Fitting an antibody Fv to a bacterial DUF4160 protein

The antibody Fv covered a mixed surface on its target, a bacterial DUF4160 domain-containing protein. At the center lay a loop of alanine, glycine, aspartate, histidine and proline, flanked by histidine-bearing strands, a hydrophobic patch and several charged side chains.

Target sequence: MGRKRVGGSTFVWFAGDHPPLHVHIYDAKDRFIGRWDIEHQRPMDDFEVSQKPRKALQAAGYSKEE

Starting Fv: VH: QVQLVQSGAEVKKPGASVKVSCKASGYDITLYIMNWMRQAPGQGLEWMGWIVRILDDITYADKFQGRVTFTLDTSISTAYMELSRLRSDDTAVYYCARGMQSSGKKVQQKWGQGTLVTVSS VL: DVVMTQSPLSLPVTLGQPASISCRSSQSLVDPYGYSLLHWYLQKPGQSPQLLIYLASKRAWGVPDRFSGSGSGTDFTLKISRVEAEDVGVYYCMQAVQFPHTFGQGTKLEIK

Structure prediction before any mutation:
Amino acid sequence: MGRKRVGGSTFVWFAGDHPPLHVHIYDAKDRFIGRWDIEHQRPMDDFEVSQKPRKALQAAGYSKEE
Amino acid sequence: QVQLVQSGAEVKKPGASVKVSCKASGYDITLYIMNWMRQAPGQGLEWMGWIVRILDDITYADKFQGRVTFTLDTSISTAYMELSRLRSDDTAVYYCARGMQSSGKKVQQKWGQGTLVTVSS
Amino acid sequence: DVVMTQSPLSLPVTLGQPASISCRSSQSLVDPYGYSLLHWYLQKPGQSPQLLIYLASKRAWGVPDRFSGSGSGTDFTLKISRVEAEDVGVYYCMQAVQFPHTFGQGTKLEIK
Repeated sequence: MGRKRVGGSTFVWFAGDHPPLHVHIYDAKDRFIGRWDIEHQRPMDDFEVSQKPRKALQAAGYSKEE
Repeated sequence: QVQLVQSGAEVKKPGASVKVSCKASGYDITLYIMNWMRQAPGQGLEWMGWIVRILDDITYADKFQGRVTFTLDTSISTAYMELSRLRSDDTAVYYCARGMQSSGKKVQQKWGQGTLVTVSS
Repeated sequence: DVVMTQSPLSLPVTLGQPASISCRSSQSLVDPYGYSLLHWYLQKPGQSPQLLIYLASKRAWGVPDRFSGSGSGTDFTLKISRVEAEDVGVYYCMQAVQFPHTFGQGTKLEIK
């Protein structure tokens, strides 16, 4: 399991190799927000990407949007 | 079309190092898992580890920790595996393989053609 | 390490007949989201391995529907409903739930 903290968010990924390549997003209180699909550049679960997670995704290099 | 083309066969002496290249085309190597496996003659498959540039994740199987290094040269879309202090039991075919890619309902995994490394004592 | 045990290791089959390969893991392959991270590969003579089945039961692109995977947890099965000549090779199961990823010993399928 890998882990990276950026901009008040925590990103977590597992040893599993199953498509698509994705990260799990946790907020500053370690609450699970959702999964980000790196391959397709979109959320996986039914969650809205608020400003903080969006900026954190960009700062981590997981999002191509500016 | 996704392709992984590996460097040619190598013959090495014990104690030397080998660096196998894996040139990727048809996709961005920074966005996907790149696995390395090996297969000794007449034997099964063994996972050596992976490199995932976008996640800053390089993981080596414990057996190879300290002897193996994975790198990427993104300017030429090429992955490398270097194994040092070779022994005769490192004789194997070495494979690179991209992590699974999904495109709609189509899931694929591309493997390189393999690179035979012979370590003769 | 997770130990993957295949049986049989040698599988001679009559053309057109079904075949079944077993794979057992030394511990559960279920991830926190309920997926079984068990994959099946075929290595045809002289070729690189190719993905057949991922996540225990899902066929990779281009894999004929005569191949099916089943099982969960620690016991998994690959079935070929009607063996064809092109199915000859060595079949491997692989777990991807934890590092290091590990393969079974392989099952060599031959036409008798």

Residues were numbered sequentially along each chain, not by an antibody convention. All structures and shifts in binding came from a model's assessment of each interface, not from measurement.

The first variant put isoleucine in place of light-chain Pro32, in CDR-L1, and predicted affinity was essentially unchanged. Either nonpolar side chain rested against target Phe14, and the starting design remained the current lead.

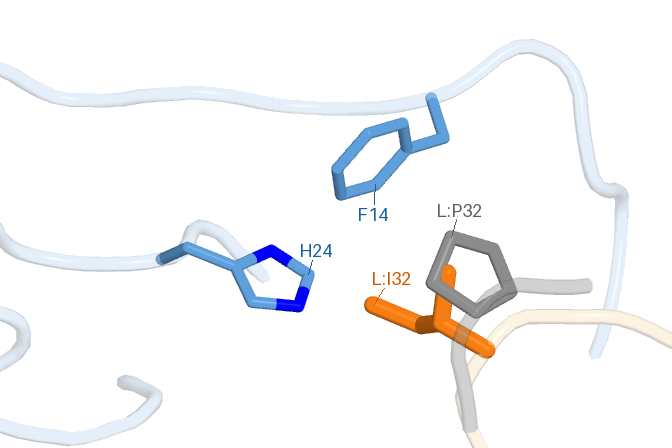
Isoleucine in place of light-chain Pro32 near target Phe14 and His24, with the old side chain gray, the new one orange and target residues blue. The close-ups each come from a single predicted structure, whose polar contacts are dashed; the text counts only contacts that most of the models share.

Arginine in place of heavy-chain Leu31, in CDR-H1, was neutral in the calculation and was not kept. Leucine had lain against target Lys64. Arginine formed a hydrogen bond to the backbone of target Ile38 but brought its positive charge near that lysine, so the effects may have canceled.

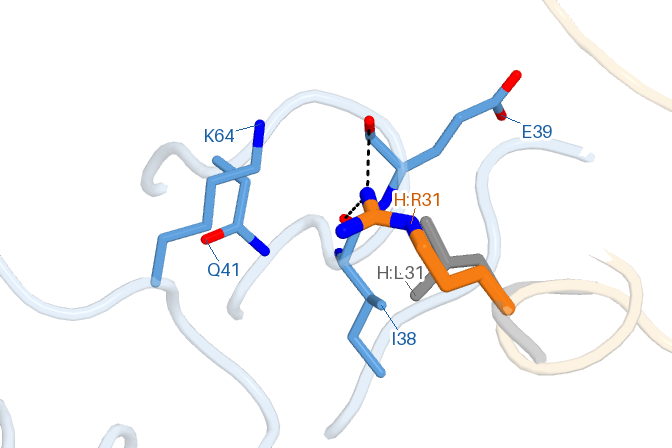
Arginine in place of heavy-chain Leu31, with target Ile38, Glu39, Gln41 and Lys64.

Serine in place of heavy-chain Asp56, with alanine in place of heavy-chain Gly99, lowered predicted affinity. Asp56 in CDR-H2 had formed a salt bridge with target Lys4, and Gly99 in CDR-H3 had grazed target Asp17. Serine could not supply that charge, but the variant was not placed reliably enough to establish a cause.

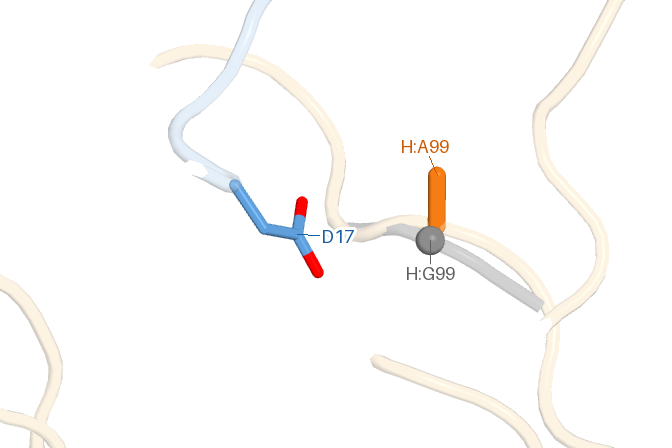
Alanine in place of heavy-chain Gly99 near target Asp17, with the variant laid onto the earlier design's pose.

With isoleucine in place of light-chain Val97, predicted affinity stayed level and the current lead stood. Both side chains only brushed target Ala15 from CDR-L3, apparently leaving the extra carbon little to do.

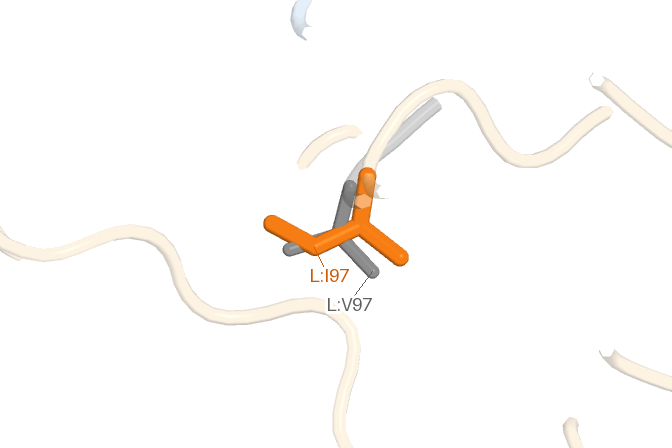
Isoleucine in place of light-chain Val97, with no target residue near enough to draw.

Arginine in place of heavy-chain Leu31 returned alongside leucine in place of heavy-chain Met100, and the calculation favored the pair. Arginine again bonded to the backbone of target Ile38 and now lay against target Gln41 and Lys64. In CDR-H3, Leu100 kept methionine's contact with target Pro19, while its backbone and that of light-chain Ala96 gained hydrogen bonds to target Asp17. Since arginine alone had been neutral, leucine probably helped seat the central loop, by itself or together with arginine. This variant became the current lead.

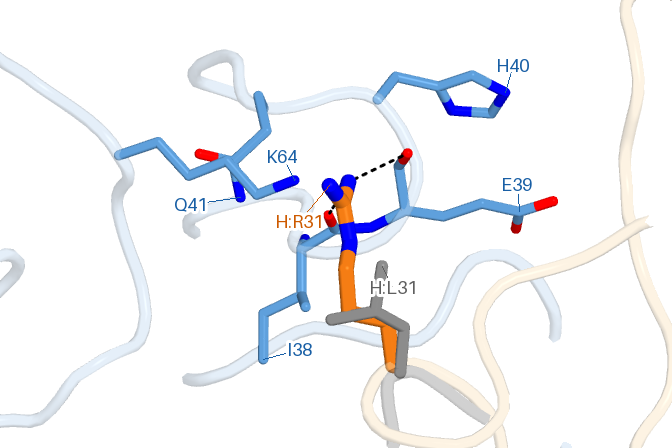
Arginine in place of heavy-chain Leu31, with target Ile38, Glu39, His40, Gln41 and Lys64.

Asparagine in place of heavy-chain Gly99, arginine in place of light-chain Asp31 and phenylalanine in place of light-chain His101 gave far lower predicted affinity. Asp31 had sat at the edge of target His18, and His101 had made a hydrogen bond to the backbone of target Ala15 that a phenyl ring could not reproduce. Without a dependable model of the complex, the loss could not be assigned.

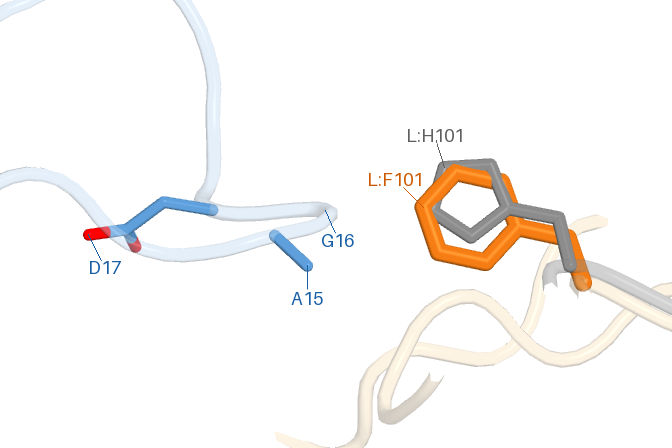
Phenylalanine in place of light-chain His101, with target Ala15, Gly16 and Asp17.

Asparagine in place of heavy-chain Gly99, paired with histidine in place of light-chain Tyr33, was disfavored by the calculation. Asparagine gained a hydrogen bond to target Glu39 as the backbone of heavy-chain Ser102 lost one. Tyrosine had bonded to target His24 and leaned on target Arg35, whereas the shorter histidine scarcely reached them. Either change could have been responsible.

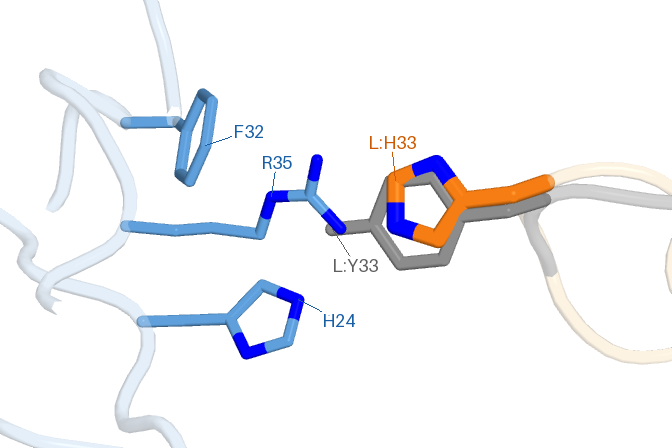
Histidine in place of light-chain Tyr33, with target His24, Phe32 and Arg35.

Glutamate in place of light-chain Tyr33 raised predicted affinity. This CDR-L1 position kept its hydrogen bond to target His24, added others to target His18 and His22, and formed a salt bridge with target Arg35. A carboxylate appeared to suit this cluster of hydrogen-bond donors and positive charge better than either aromatic ring had. The change joined the current lead.

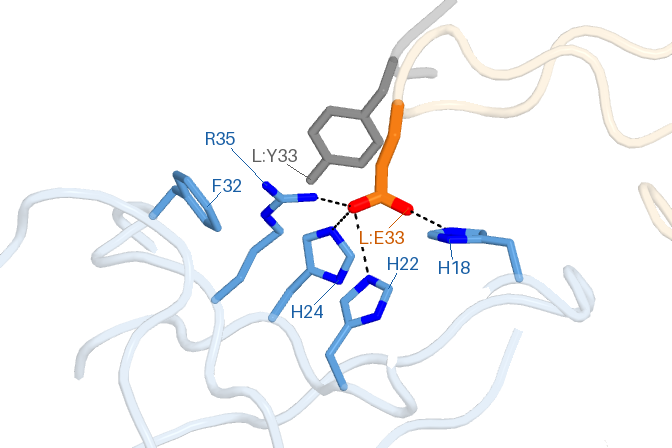
Glutamate in place of light-chain Tyr33, with target His18, His22, His24, Phe32 and Arg35.

When leucine stood in place of heavy-chain Ile54, predicted affinity was lower. This CDR-H2 position still met target Ile38 and Tyr62 but lost target Gly61, and heavy-chain Val52 came away from target Leu21. The two side chains are isomers, so the position of the branch probably governed the fit.

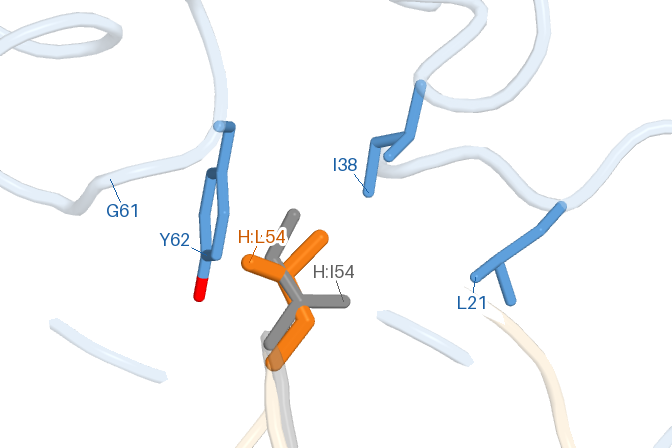
Leucine in place of heavy-chain Ile54, with target Leu21, Ile38, Gly61 and Tyr62.

Isoleucine in place of heavy-chain Leu55, with valine in place of light-chain Phe99, was strongly disfavored by the calculation. Leu55 had nestled against target Trp13 and Tyr62, and Phe99 in CDR-L3 had covered target Ala15. Altered branching and a missing ring might have loosened both sites, but the modelled complex was too uncertain to tell.

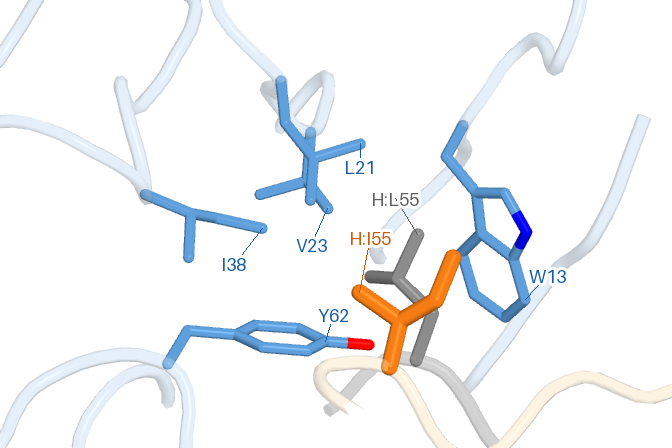
Isoleucine in place of heavy-chain Leu55, with target Trp13, Leu21, Val23, Ile38 and Tyr62.

A variant with glutamine in place of heavy-chain Arg31, arginine in place of heavy-chain Gln109 and threonine in place of light-chain Tyr35 had lower predicted affinity. Arg109 gained a salt bridge with target Asp17, and Thr35 preserved contact with target His18. However, Gln31 gave up the bonds to the backbone of target Ile38 and Glu39, heavy-chain Val107 left target Pro19, and light-chain Glu33 lost its bond to target His18. These losses may have outweighed the new charge pair.

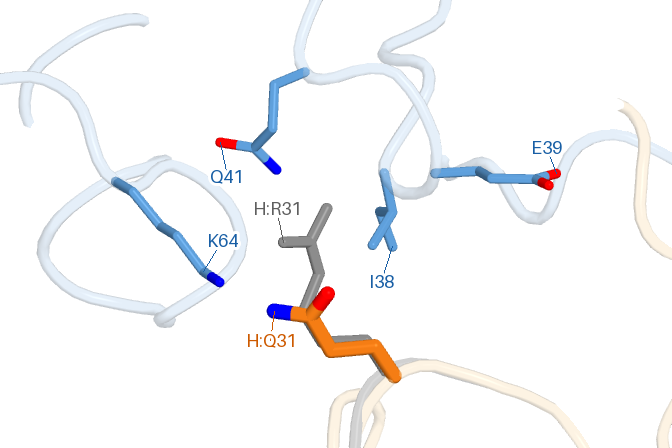
Glutamine in place of heavy-chain Arg31, with target Ile38, Glu39, Gln41 and Lys64.

Lysine in place of heavy-chain Ser103 and isoleucine in place of light-chain Leu37 left predicted affinity about the same, and neither was kept. Lysine only skimmed target His40, from a CDR-H3 position that had lacked a consistent partner. Isoleucine held target His18 while releasing target Gly16, suggesting that the latter contact was dispensable.

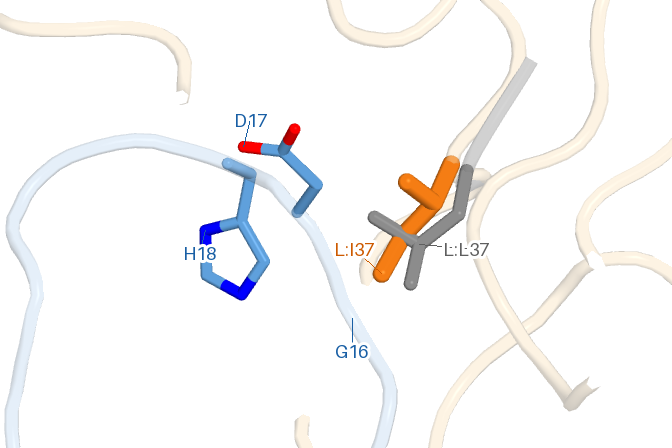
Isoleucine in place of light-chain Leu37, with target Gly16, Asp17 and His18.

Tyrosine in place of heavy-chain Gly99, asparagine in place of heavy-chain Ser102 and phenylalanine in place of light-chain Pro32 were together disfavored by the calculation. Tyrosine settled against target Asp17 and Pro19, but heavy-chain Leu100 lost its hold on both, as though displaced. Asn102 lacked serine's backbone hydrogen bonds to target Glu39 and His40, while phenylalanine simply maintained contact with target Phe14.

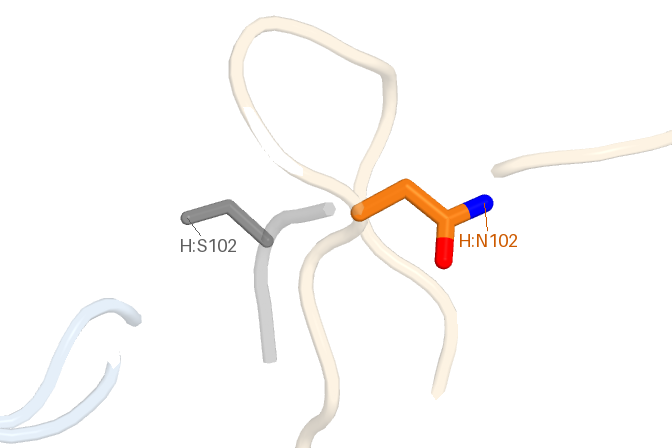
Asparagine in place of heavy-chain Ser102, with the old binder laid onto the new pose and no target residue near enough to draw.

With phenylalanine in place of heavy-chain Leu55 and tryptophan in place of light-chain Gln98, predicted affinity fell. Phenylalanine kept target Trp13 and Tyr62 and also reached target Leu21, Val23 and Ile38. Yet heavy-chain Val52 and Ile54 lost target Leu21 and Gly61, respectively, so the ring may have crowded its neighbors. Tryptophan found no lasting partner where glutamine had grazed target Ala15.

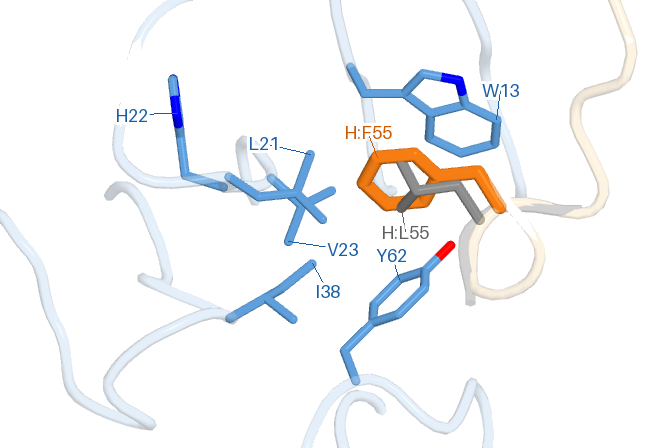
Phenylalanine in place of heavy-chain Leu55, with target Trp13, Leu21, His22, Val23, Ile38 and Tyr62.

Methionine in place of heavy-chain Ile54, arginine in place of heavy-chain Gln101 and glutamine in place of light-chain Leu37 lowered predicted affinity. Arginine turned a marginal contact with target Glu39 into a salt bridge, and glutamine added hydrogen bonds to target Asp17 and His18. As with leucine at position 54, however, methionine lost target Gly61 and heavy-chain Val52 lost target Leu21. The polar gains perhaps failed to offset a poorer hydrophobic fit.

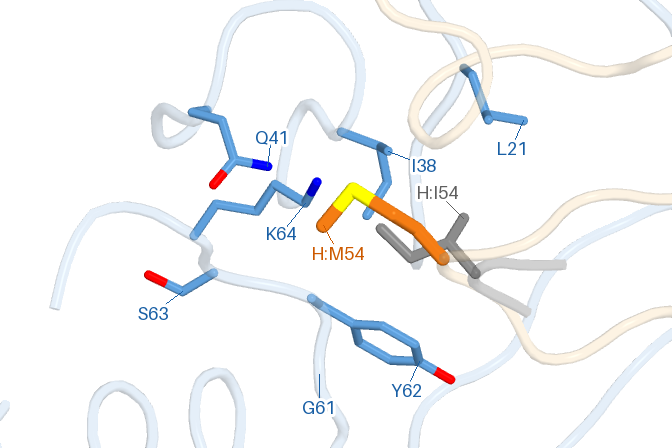
Methionine in place of heavy-chain Ile54, with target Leu21, Ile38, Gly61, Tyr62 and Lys64.

Histidine in place of heavy-chain Tyr32, serine in place of heavy-chain Gln101 and valine in place of light-chain Leu37 gave higher predicted affinity. His32 still lay against target Glu39, Ser101 remained peripheral, and Val37 kept target His18 but not Gly16. Elsewhere, light-chain Asp31 gained a hydrogen bond to target His18, and heavy-chain Arg31 shed both its bonds to the target backbone and its close approach to the like charge of target Lys64. The smaller side chains may have let the interface settle, though no single change could be credited. All three entered the current lead.

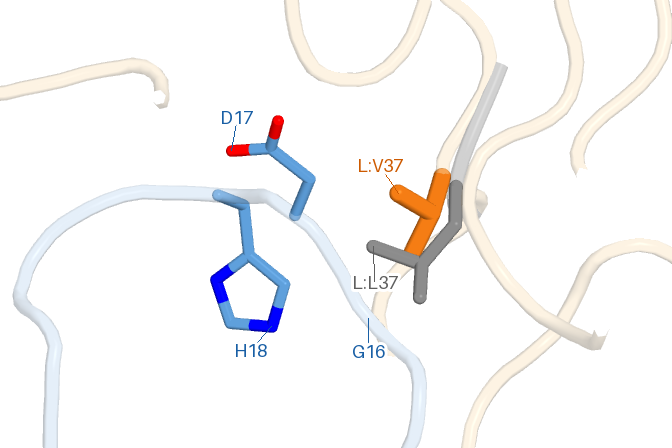
Valine in place of light-chain Leu37, with target Gly16, Asp17 and His18.

Lysine in place of heavy-chain Arg31, phenylalanine in place of heavy-chain His32 and tyrosine in place of light-chain Phe99 were disfavored by the calculation. The new rings kept the existing contacts with target Glu39 and Ala15. Lysine brought positive charge close to target Lys64 again, and heavy-chain Ile54 lost target Gly61, either of which might have contributed.

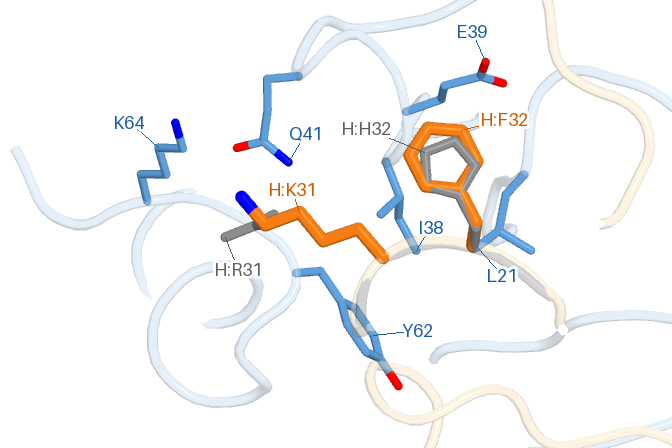
Lysine and phenylalanine in place of heavy-chain Arg31 and His32, with target Leu21, Ile38, Glu39, Gln41, Tyr62 and Lys64.

The best design carried heavy-chain Arg31, His32, Leu100 and Ser101 with light-chain Glu33 and Val37. Its predicted affinity was far higher than at the start, and its interface was modelled with confidence.

Final Fv: VH: QVQLVQSGAEVKKPGASVKVSCKASGYDITRHIMNWMRQAPGQGLEWMGWIVRILDDITYADKFQGRVTFTLDTSISTAYMELSRLRSDDTAVYYCARGLSSSGKKVQQKWGQGTLVTVSS VL: DVVMTQSPLSLPVTLGQPASISCRSSQSLVDPEGYSVLHWYLQKPGQSPQLLIYLASKRAWGVPDRFSGSGSGTDFTLKISRVEAEDVGVYYCMQAVQFPHTFGQGTKLEIK

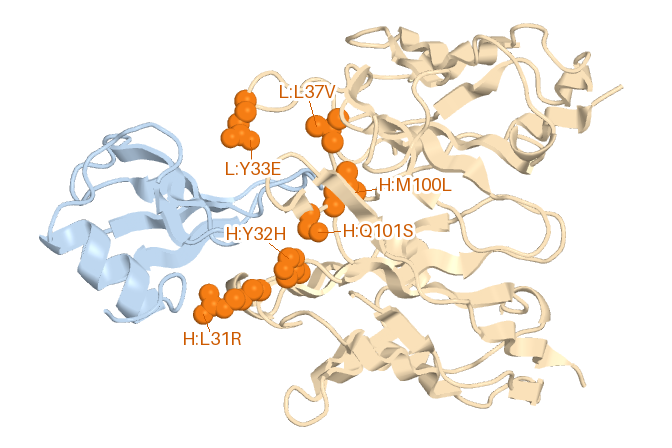
The final complex, with the target pale blue, the binder pale orange and side chains that differ from the start as orange spheres.

The predictions favored a binder that enclosed the target's central loop. Heavy-chain Asn35, light-chain His39 and His101, and the backbones of heavy-chain Leu100 and light-chain Ala96 supplied hydrogen bonds to target Ala15 or Asp17. Nonpolar and aromatic side chains covered the loop, among them heavy-chain Trp50, Leu100 and Val107 and light-chain Phe99. On one flank, the calculation preferred glutamate at light-chain 33, facing the target's histidines and Arg35. On the other, it preferred isoleucine at heavy-chain 54 and leucine at heavy-chain 55 against the patch around target Tyr62, with acidic heavy-chain Asp56 paired to target Lys4 and the heavy-chain Ser102 backbone holding target Glu39 and His40. Smaller side chains at heavy-chain 32 and 101 and light-chain 37 were favored as a group.

The predictions argued against reshaping heavy-chain Ile54, and against replacing heavy-chain Leu55 or Gly99, although those two were only ever changed alongside other positions. They also disfavored variants that gained a salt bridge or a larger ring while giving up the existing fit.